# Mutating a nanobody against glutaminase

The target is glutaminase from Dikarya, possibly a single domain of it: MTVSFTVGVLALQGAFAEHLAHLARAAAESTTLQKHNFTFVPVRTVEELSKCDSLVIPGGESTAMSLIAERTQMLEPLRQFAASKPVWGTCAGLIFMASSITNAKPHQHALGGLAVQVARNAFGRQLDSFSCPSDFSAFAPDLKSFNTVFIRAPVVSAVETSKGQWKEVGPELDHKANLEAAVVVDAKCTNDAPVEILHELENGLVVAVRQGKHLGTSFHPELANDASFHAWFLEEFVVNHYAQ

The starting binder is a nanobody, numbered sequentially like the target rather than by an antibody scheme: QVQLVESGGGLVQAGGSLRLSCAVSGRLFDDTLYGWFRQAPGKEREFVATISRAFGFTLYADSVKGRFTISRDTAKNMVFLQMNSLKIEDTALYYCAVLDLSTITVTKGRVIYDYWGQGTQVTVSS

A model of the two together, with the target as the first chain:
Amino acid sequence: MTVSFTVGVLALQGAFAEHLAHLARAAAESTTLQKHNFTFVPVRTVEELSKCDSLVIPGGESTAMSLIAERTQMLEPLRQFAASKPVWGTCAGLIFMASSITNAKPHQHALGGLAVQVARNAFGRQLDSFSCPSDFSAFAPDLKSFNTVFIRAPVVSAVETSKGQWKEVGPELDHKANLEAAVVVDAKCTNDAPVEILHELENGLVVAVRQGKHLGTSFHPELANDASFHAWFLEEFVVNHYAQ
Amino acid sequence: QVQLVESGGGLVQAGGSLRLSCAVSGRLFDDTLYGWFRQAPGKEREFVATISRAFGFTLYADSVKGRFTISRDTAKNMVFLQMNSLKIEDTALYYCAVLDLSTITVTKGRVIYDYWGQGTQVTVSS
């Protein structure tokens, strides 16, 4: 049976065009996805968001993105969307999706879609731009080698294991930041699914997580010359999600 | 109204090279992709390569990776396809296309591009 899906990419700030292009290619190339119809749209308004079955929040600058969302009255609609429909946050989008953000700039907002703590550049060292092949076959059998691109990436530093109970993950971070009086941003998270760590770098940094219908990644699949990660996202978080 | 005109096709021996050009006239927005497609006799049209008009995005079909290079000149509204190490299987009518990213429709695996050129023939001989 052919089903039609509308997948939005938040277009308030950041690399949304790259995501749109990869999503289109993924839908065209995947055998599983070829039996369905997709509409991919940039999302800037509540009306556009309301038409979407799923949302991708791109990389970029998370503070700017959250402030634009506030000024355009998109914050609460985005939180409500994340409470009911699949969302994938990449890099800045992972920060925006988190329920706890450490070393945040003033006025940063959080959507609370993922019961994770994300550390922004607060550990006394900065992840530089680099890329490496990653083996994702443990959660995506057809993705044994995918070129992951990291650009000043955030990391997941804690996950909620039960209500109110947090477990630190990854290597010990340098909590003494050079930044004066950085704030901690907290948001309510109503996601009751367990948090799954999907991928760690060799040094133990947590760079991909899943919680039920939501996906968070530190890296930029939209900068790879390969649409197969976007194909996996559409297959698992859109097609399979709505097939239940 | 957007119009696309391809040029640079022709007959070439296997192992040779050709460079295709596509001149685009009319108004384009920054959030636009250029695409190259090809259609061999008796086959469906297939994706070859895409490049963004104004941002740093390229993708290639697996069959042409490492042999073909897409590029563009935004000031002149042109897109190019450099084809090296050509094979007999590359024989096809090559089309240039434009996709506006404001709404992308993919129907059963077929991306619906907004504007298409007439095509330029590439024939690779042994």
């Amino acid at each position: 049976m052919t089903v039609s899906f509308t997948v939005g990419v938040l277009a308030l700030q950041g690399a949304f065009a790259e995501h749109l292009a990869h999503l289109a290619r993924a839908a065209a190339e995947s055998t599983t996805l070829q039996k369905h119809n997709f509409t991919f749209v940039p999302v800037r308004t509540v009306e556009e968001l309301s038409k979407c079955d799923s949302l991708v929040i791109p990389g970029g600058e998370s503070t700017a993105m959250s402030l634009i969302a506030e000024r355009t009255q998109m914050l609460e609609p985005l939180r409500q969307f994340a409470a009911s429909k699949p969302v994938w946050g990449t890099c800045a989008g992972l920060i925006f999706m988190a329920s706890s953000i450490t070393n945040a700039k003033p006025h940063q907002h959080a959507l609370g879609g993922l019961a994770v703590q994300v550390a922004r550049n607060a550990f006394g060292r900065q992840l530089d731009s680099f890329s490496c092949p990653s083996d994702f076959s443990a959660f995506a059998p057809d993705l044994k080698s995918f070129n992951t691109v990291f650009i000043r990436a955030p990391v997941v530093s804690a996950v909620e294991t039960s209500k109110g109970q947090w477990k630190e993950v990854g290597p010990e971070l340098d909590h003494k930041a050079n930044l004066e009086a950085a704030v901690v941003v907290d948001a309510k998270c109503t996601n009751d699914a367990p948090v799954e760590i999907l991928h760690e770098l060799e040094n133990g940094l947590v760079v991909a997580v899943r919680q039920g219908k939501h996906l968070g990644t530190s890296f930029h699949p939209e900068l790879a010359n390969d649409a197969s990660f976007h194909a996996w996202f559409l297959e698992e978080f859109v097609v399979n999600h709505y097939a239940q | 109204q957007v119009q696309l005109v391809e040029s640079g096709g022709g007959l070439v021996q296997a192992g040779g090279s050709l460079r295709l050009s596509c001149a685009v006239s009319g108004r384009l927005f920054d959030d636009t992709l250029y695409g190259w497609f090809r259609q061999a006799p008796g086959k469906e049209r297939e994706f070859v390569a895409t490049i963004s008009r104004a941002f740093g995005f390229t993708l290639y079909a697996d069959s042409v990776k490492g042999r073909f290079t897409i590029s563009r000149d935004t000031a002149k509204n042109m897109v190019f396809l450099q084809m090296n190490s050509l094979k007999i299987e590359d024989t096809a009518l090559y089309y240039c296309a434009v996709l506006d990213l404001s709404t992308i429709t993919v129907t059963k695996g077929r991306v619906i591009y907004d504007y298409w050129g007439q095509g330029t023939q590439v024939t690779v001989s042994s």

Every structure here is modelled, and every verdict on binding is a prediction from such a model, not a measurement.

1. The first variant combines p.Asp31Asn and p.Leu33Val in CDR1 with p.Thr103Tyr and p.Lys108Gly in CDR3, and the calculation rates it about level with the start, which remains the running best. Asn31 settles against target Ala17, and the Tyr103 ring adds target Thr39 to the existing contact with Val41. In exchange, the shorter Val33 only grazes target Ala21. Gly108 keeps a backbone hydrogen bond to target Asn37, but loses the one to His36 and the contact with Thr2. These gains and losses may cancel.

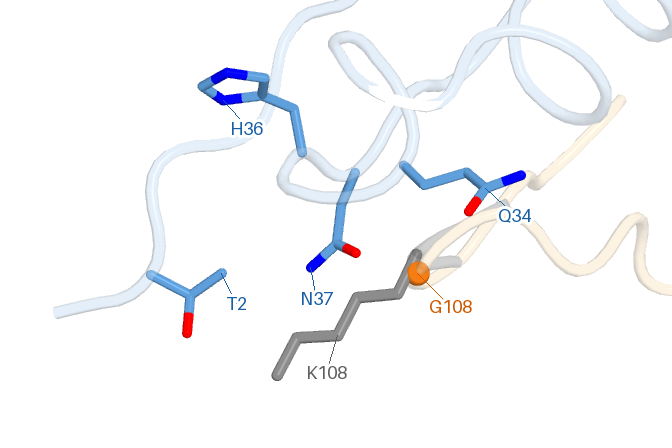
The p.Lys108Gly mutation near target Thr2, Gln34, His36 and Asn37, with the old side chain gray, the new one orange and target residues blue, as in all close-ups. Only one of the repeated predictions is pictured each time, with dashes for its possible hydrogen bonds; a bond that most other predictions lack is treated as absent in the text.

2. With p.Gly109Arg and p.Val111Arg, both in CDR3, the modelled interaction gets much weaker. Originally, Gly109 and Val111 sit lightly against the target helix around Ala28. Now the nanobody adopts a different pose, in which Arg109 makes backbone hydrogen bonds with target Ala24 and Arg25, and Arg111 finds no lasting partner. Two long, positively charged side chains are probably hard to accommodate on this alanine-rich surface.

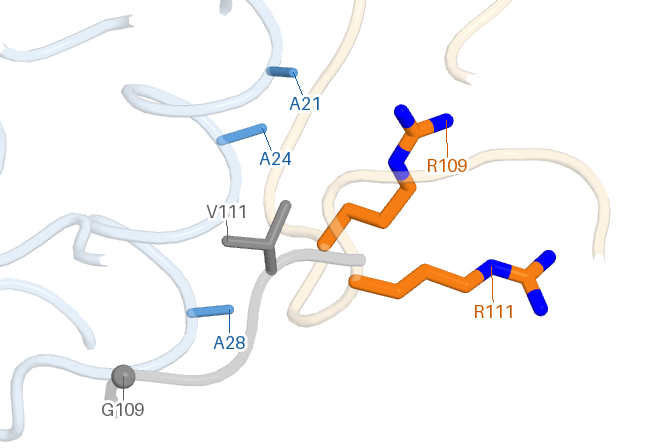
The p.Gly109Arg and p.Val111Arg mutations with target Ala21, Ala24 and Ala28, the old binder superimposed on the new pose.

3. The CDR3 pair p.Leu101Glu and p.Val111Ile is disfavored by the calculation. Leu101 rests on target Ala17, whereas Glu101 makes no stable contact, and Ile111 merely brushes target Ala24. Binder Ile104 also loses its packing against target Phe40, though new contacts form with target Glu29 and Pro42. A carboxylate is a poor match for alanine's methyl group, so the glutamate is the likelier problem, but the pair does not prove it.

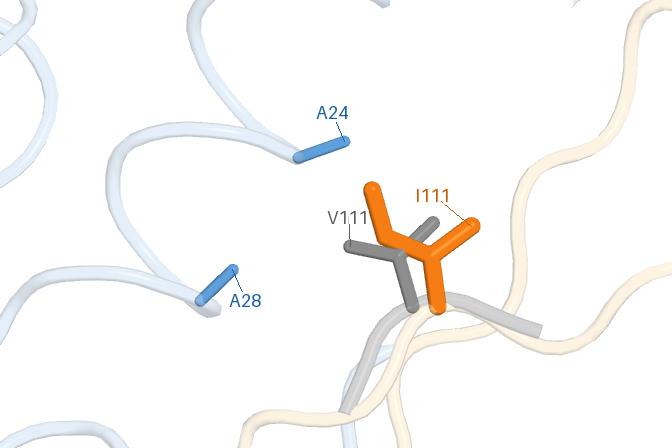
The p.Val111Ile mutation beside target Ala24 and Ala28.

4. Introducing p.Ile104Pro and p.Gly109Ala into CDR3 is predicted to be very harmful, and the model cannot place the nanobody reliably. In the running best, Ile104 nestles among target Leu20, Ala24 and Phe40 while its backbone hydrogen-bonds to that of Phe40, on a target strand. Proline has no amide hydrogen and restricts the backbone, which could spoil this pairing. Alanine at 109 might also hinder a loop shape that glycine permits.

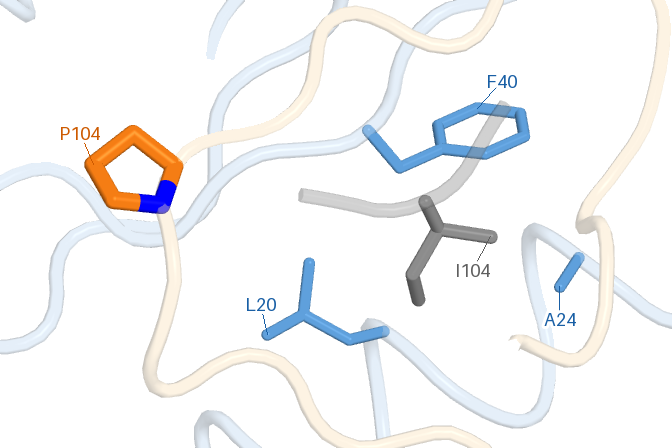
The p.Ile104Pro mutation with target Leu20, Ala24 and Phe40, the variant overlaid on the earlier design's pose.

5. Next come p.Leu59Asn in CDR2 and p.Ile104Trp, p.Gly109Asn and p.Val111Trp in CDR3, a set that is far inferior by the score. No trustworthy binding position emerges, so only the old contacts offer clues. Leu59 lies against target Arg25, whose long aliphatic stem should suit leucine better than asparagine. The tryptophans also ask for much more room than Ile104 and Val111 occupy beside target Ala24, making crowding a plausible cause.

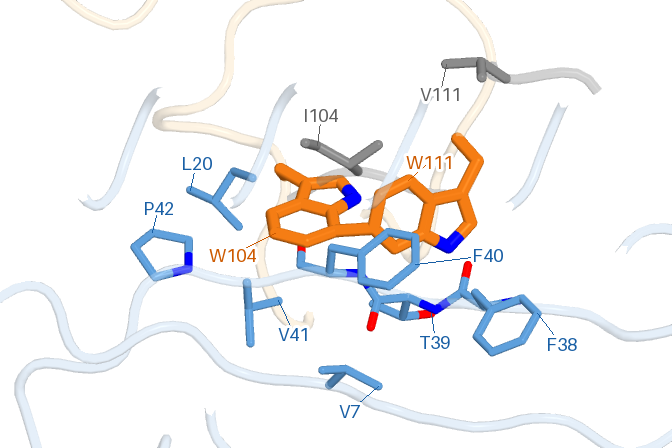
The p.Ile104Trp and p.Val111Trp mutations on the earlier design's pose, with target Val7, Leu20 and the stretch from Phe38 to Pro42.

6. The calculation strongly disfavors p.Asp31Gly in CDR1 together with p.Phe55Ser in CDR2. The Phe55 ring covers target Ala17 and Glu18, but little Ser55 only skims Glu18. Gly31 gives up the faint contact that aspartate has with target Phe16 and Ala17. Other CDR2 residues pick up contacts, including a backbone hydrogen bond from binder Tyr60 to target Asn225, but these apparently cannot compensate for the two smaller residues.

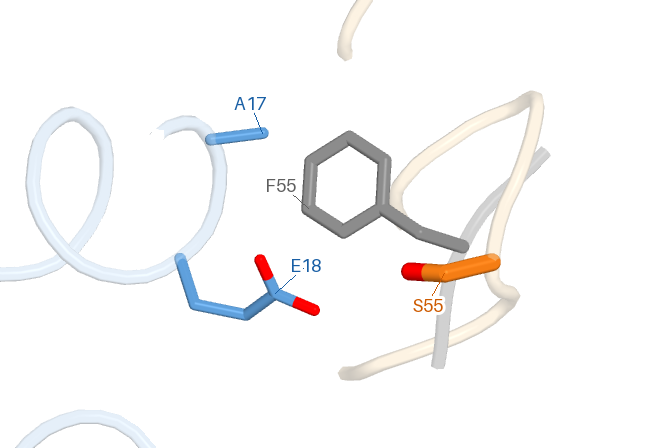
The p.Phe55Ser mutation next to target Ala17 and Glu18.

7. When CDR2 takes p.Phe55Leu and p.Phe57Leu, the modelled interaction gets weaker. Leu55 holds on to target Glu18 but lets go of Ala17. Leu57 retains the phenylalanine's contact with target His22 and trades Ala21 for Glu18 and Leu223. Both positions stay hydrophobic and engaged, so the contacts give no clear explanation, although leucine may cover the helix less well than a flat ring.

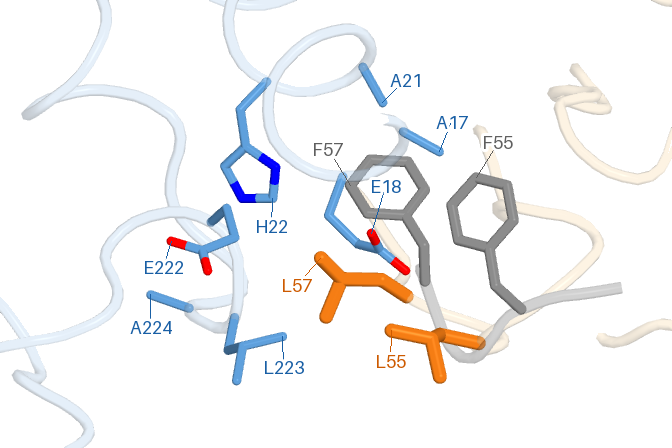
The p.Phe57Leu and p.Phe55Leu mutations among target Ala17, Glu18, Ala21, His22, Glu222, Leu223 and Ala224.

8. Pairing p.Phe55Leu with p.Phe57Asn gives a variant far inferior to the running best by the score. Asn57 hydrogen-bonds to target Glu18 but abandons Ala21 and His22, while Leu55 hardly reaches Glu18. Binder Asp31 gains a salt bridge with target Arg44. Only position 57 differs from the previous variant, so the deeper drop suggests that a nonpolar side chain there is worth more than these polar links, at least alongside Leu55.

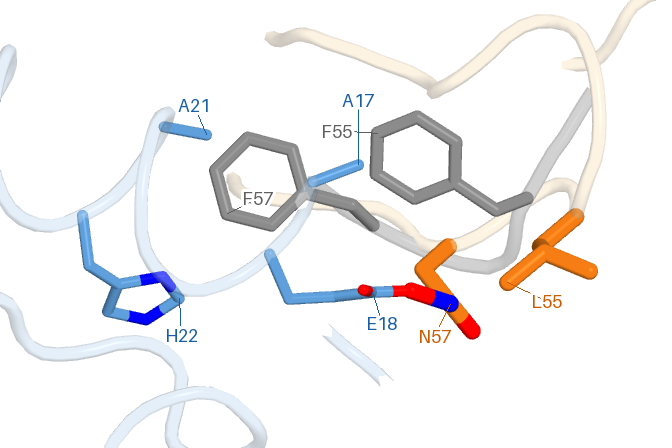
The p.Phe57Asn and p.Phe55Leu mutations facing target Ala17, Glu18, Ala21 and His22.

9. Four CDR3 mutations, p.Ile104Phe, p.Val106His, p.Gly109Phe and p.Val111Glu, are together predicted to be very harmful. The docking becomes too uncertain to read. In the running best, Val106 fits against target Ala24, Ala27 and Phe40 and pairs its backbone with Phe38, continuing the grip of Ile104. Three new rings and a charge probably overwhelm this nonpolar patch between helix and strand, though no single mutation can be blamed.

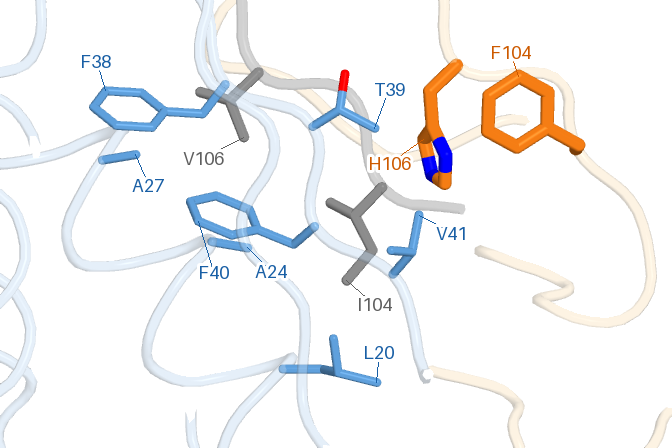
The p.Val106His and p.Ile104Phe mutations on the earlier design's pose, with target Leu20, Ala24, Ala27 and Phe38 through Val41.

10. A variant carrying p.Asp31Gly in CDR1 and p.Leu101Phe in CDR3 is heavily disfavored, with no dependable model of the complex. Both original residues lie near target Ala17, Leu101 firmly and Asp31 loosely. Phenylalanine may be too large for the leucine's place, or glycine may loosen CDR1. Variant 6 also contains Gly31 and also drops sharply, but neither tests it alone.

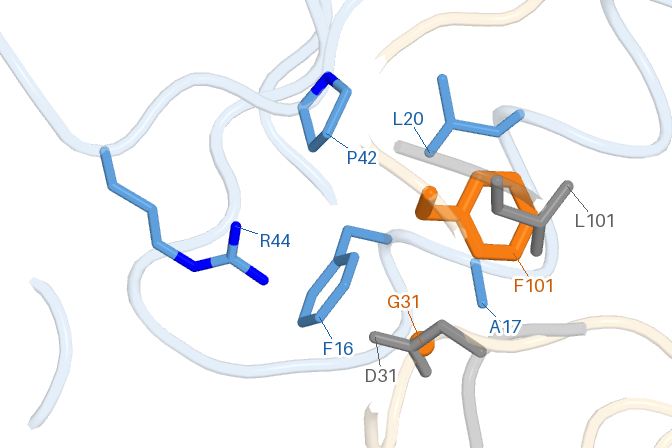
The p.Leu101Phe and p.Asp31Gly mutations with target Phe16, Ala17, Leu20, Pro42 and Arg44.

11. Under p.Leu33Trp in CDR1 plus p.Ile104Val, p.Val106Leu and p.Gly109Ala in CDR3, the predicted interaction weakens drastically. Again the model settles on no convincing arrangement. The swaps at 104 and 106 are chemically mild, but could upset the fit around target Phe40, and tryptophan is much bulkier than the Leu33 that meets target Ala21. Every variant replacing Gly109 has fallen steeply, although always with other mutations present.

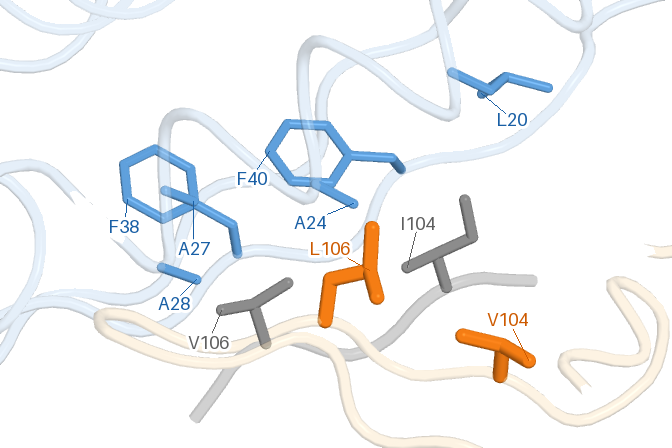
The p.Val106Leu and p.Ile104Val mutations with target Leu20, Ala24, Ala27, Ala28, Phe38 and Phe40, shown on the earlier design's pose.

12. The combination of p.Leu33Met in CDR1 and p.Lys108Phe in CDR3 is inferior by the score. Met33 has only glancing contact with target Ala21. Phe108 leans on target Thr2 and Lys35 and keeps the hydrogen bond to Asn37, but loses the backbone pairing with His36. Binder Phe55 also comes away from target Ala17 and Glu18, and Ile104 from Ala24. Variant 1 loses the His36 bond without a net penalty, so the wider loosening may matter more.

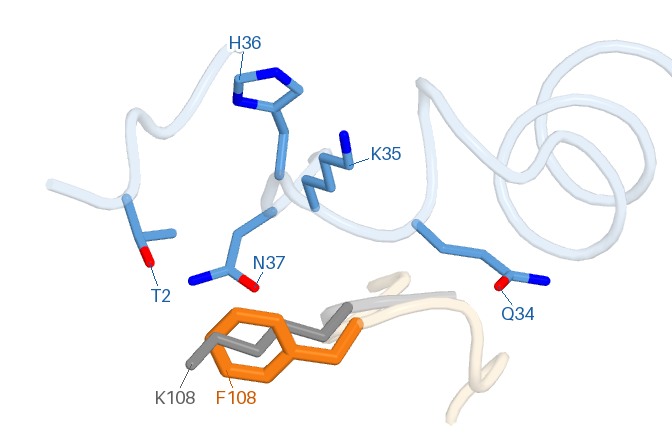
The p.Lys108Phe mutation near target Thr2 and Gln34 through Asn37.

13. Taken together, p.Phe57Val in CDR2 and p.Lys108Arg in CDR3 are predicted to be harmless but no real help, so the start remains the running best. Val57 moves from target Ala21 and His22 to Glu18 and Leu223, and binder Ser52 gains a hydrogen bond to Glu18. Arg108 preserves the backbone bonds to target His36 and Asn37, without lysine's contact with Thr2. Position 57 can seemingly do without a ring in this setting, where Phe55 is still present.

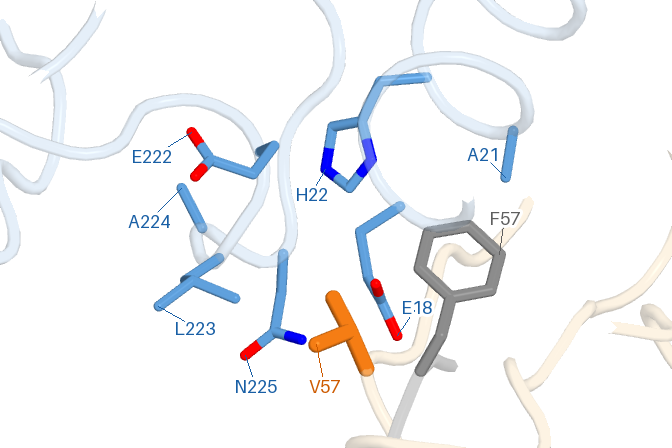
The p.Phe57Val mutation with target Glu18, Ala21, His22 and Glu222 through Asn225.

14. With p.Lys108Arg and p.Val111Ile in CDR3, the modelled interaction gets stronger, and this variant becomes the running best. Arg108 keeps its backbone bonds and now hydrogen-bonds to target Thr2. Ile111, one carbon larger than valine, turns a marginal touch into real packing against target Ala24, Arg25 and Ala28. Neither mutation makes these new contacts in its earlier appearance, in variant 13 or 3, so the benefit seems to depend on the accompanying residues.

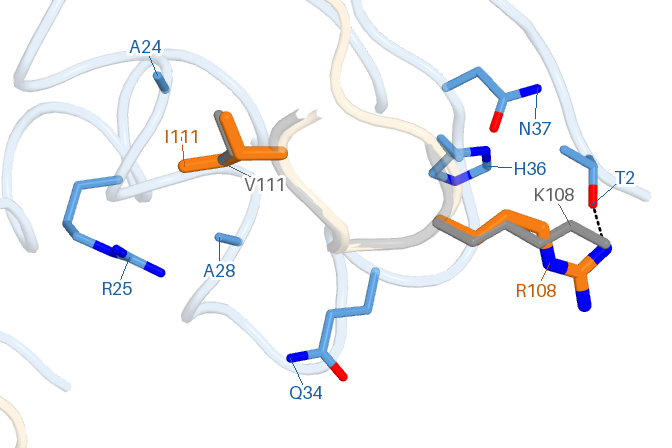
The p.Lys108Arg and p.Val111Ile mutations with target Thr2, Ala24, Arg25, Ala28, Gln34, His36 and Asn37.

15. Adding p.Thr103Glu and p.Thr105Ile to CDR3 of the new running best is favored by the calculation, and both are carried forward. Glu103 spans target Thr39 and Val41, where threonine reaches only Val41, presumably by using its longer aliphatic stem. Ile105, like its predecessor, only brushes target Phe38. Isoleucine suits an extended backbone and might steady this segment, but the contacts reveal no role for it.

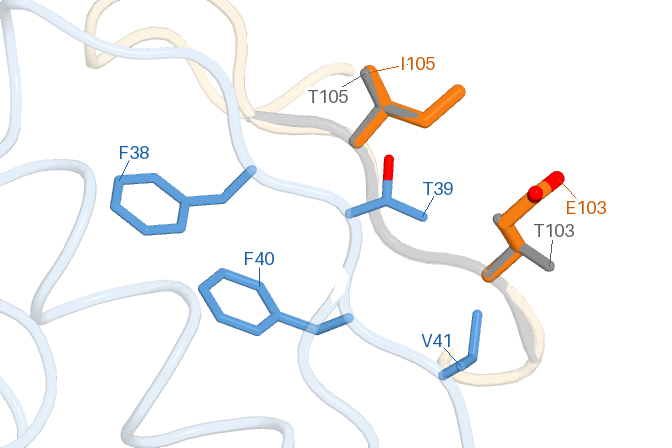
The p.Thr103Glu and p.Thr105Ile mutations along target Phe38, Thr39, Phe40 and Val41.

16. A variant adding p.Asp31Asn in CDR1, p.Ser52Leu and p.Phe57Val in CDR2, and p.Thr107Ile in CDR3 is superior by the score and takes over as the running best. Ser52 has no steady contact, whereas Leu52 lies across target Ala17, Glu18 and Ala21. Val57 shifts to Glu18, and binder Leu59 picks up target His22, though Phe55 loses Ala21. Ile107 firms up the contact with target Asn37, while Asn31 stays peripheral. Leu52 plausibly fills space freed by the smaller Val57, but the four mutations share the credit.

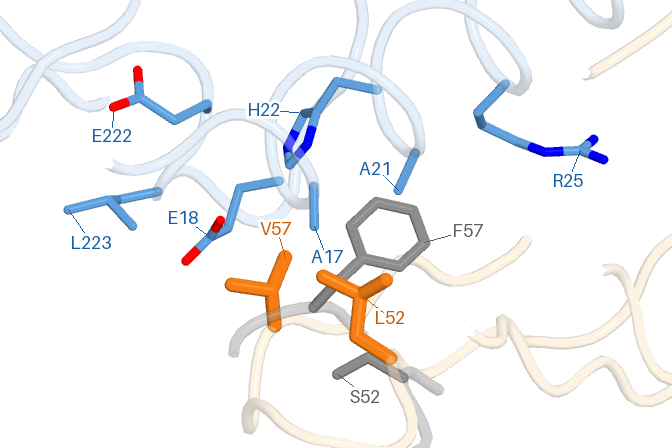
The p.Phe57Val and p.Ser52Leu mutations with target Ala17, Glu18, Ala21, His22, Arg25, Glu222 and Leu223.

The best design overall is variant 16, which also carries the mutations of variants 14 and 15. Its interface is modelled with confidence, and the calculation places it far above the start.

Its sequence is: QVQLVESGGGLVQAGGSLRLSCAVSGRLFDNTLYGWFRQAPGKEREFVATILRAFGVTLYADSVKGRFTISRDTAKNMVFLQMNSLKIEDTALYYCAVLDLSEIIVIRGRIIYDYWGQGTQVTVSS

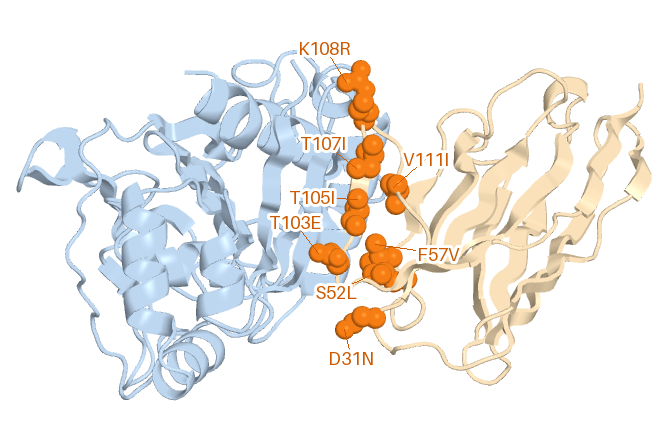
The whole final complex, with the target pale blue, the binder pale orange and the side chains that differ from the start as orange spheres.

The predictions favor a binder whose CDR3 runs along the target's His36 to Phe40 segment, making backbone hydrogen bonds from positions 104, 106 and 108. Ile104 and Val106 supply compact, branched side chains for the nonpolar patch formed by target Leu20, Ala24, Ala27 and Phe40. The best design surrounds them with Glu103, long enough to span target Thr39 and Val41, Ile107 against Asn37, and Arg108 hydrogen-bonded to Thr2.

Along the target helix from Ala17 to Ala28, the predictions mostly favor medium-sized hydrophobic residues: leucines at binder positions 33, 52, 59 and 101, and isoleucine at 111. Rings remain at Phe55, over target Glu18, and at framework Phe47, against Arg25. Position 57 accepts valine, but does poorly with asparagine.

The calculation disfavors variants that replace Ile104, Val106, Gly109 or Phe55, put glycine at 31, or bring charge or large rings to 101 or 111. Since these mutations all come in groups, they are warnings rather than individually established rules.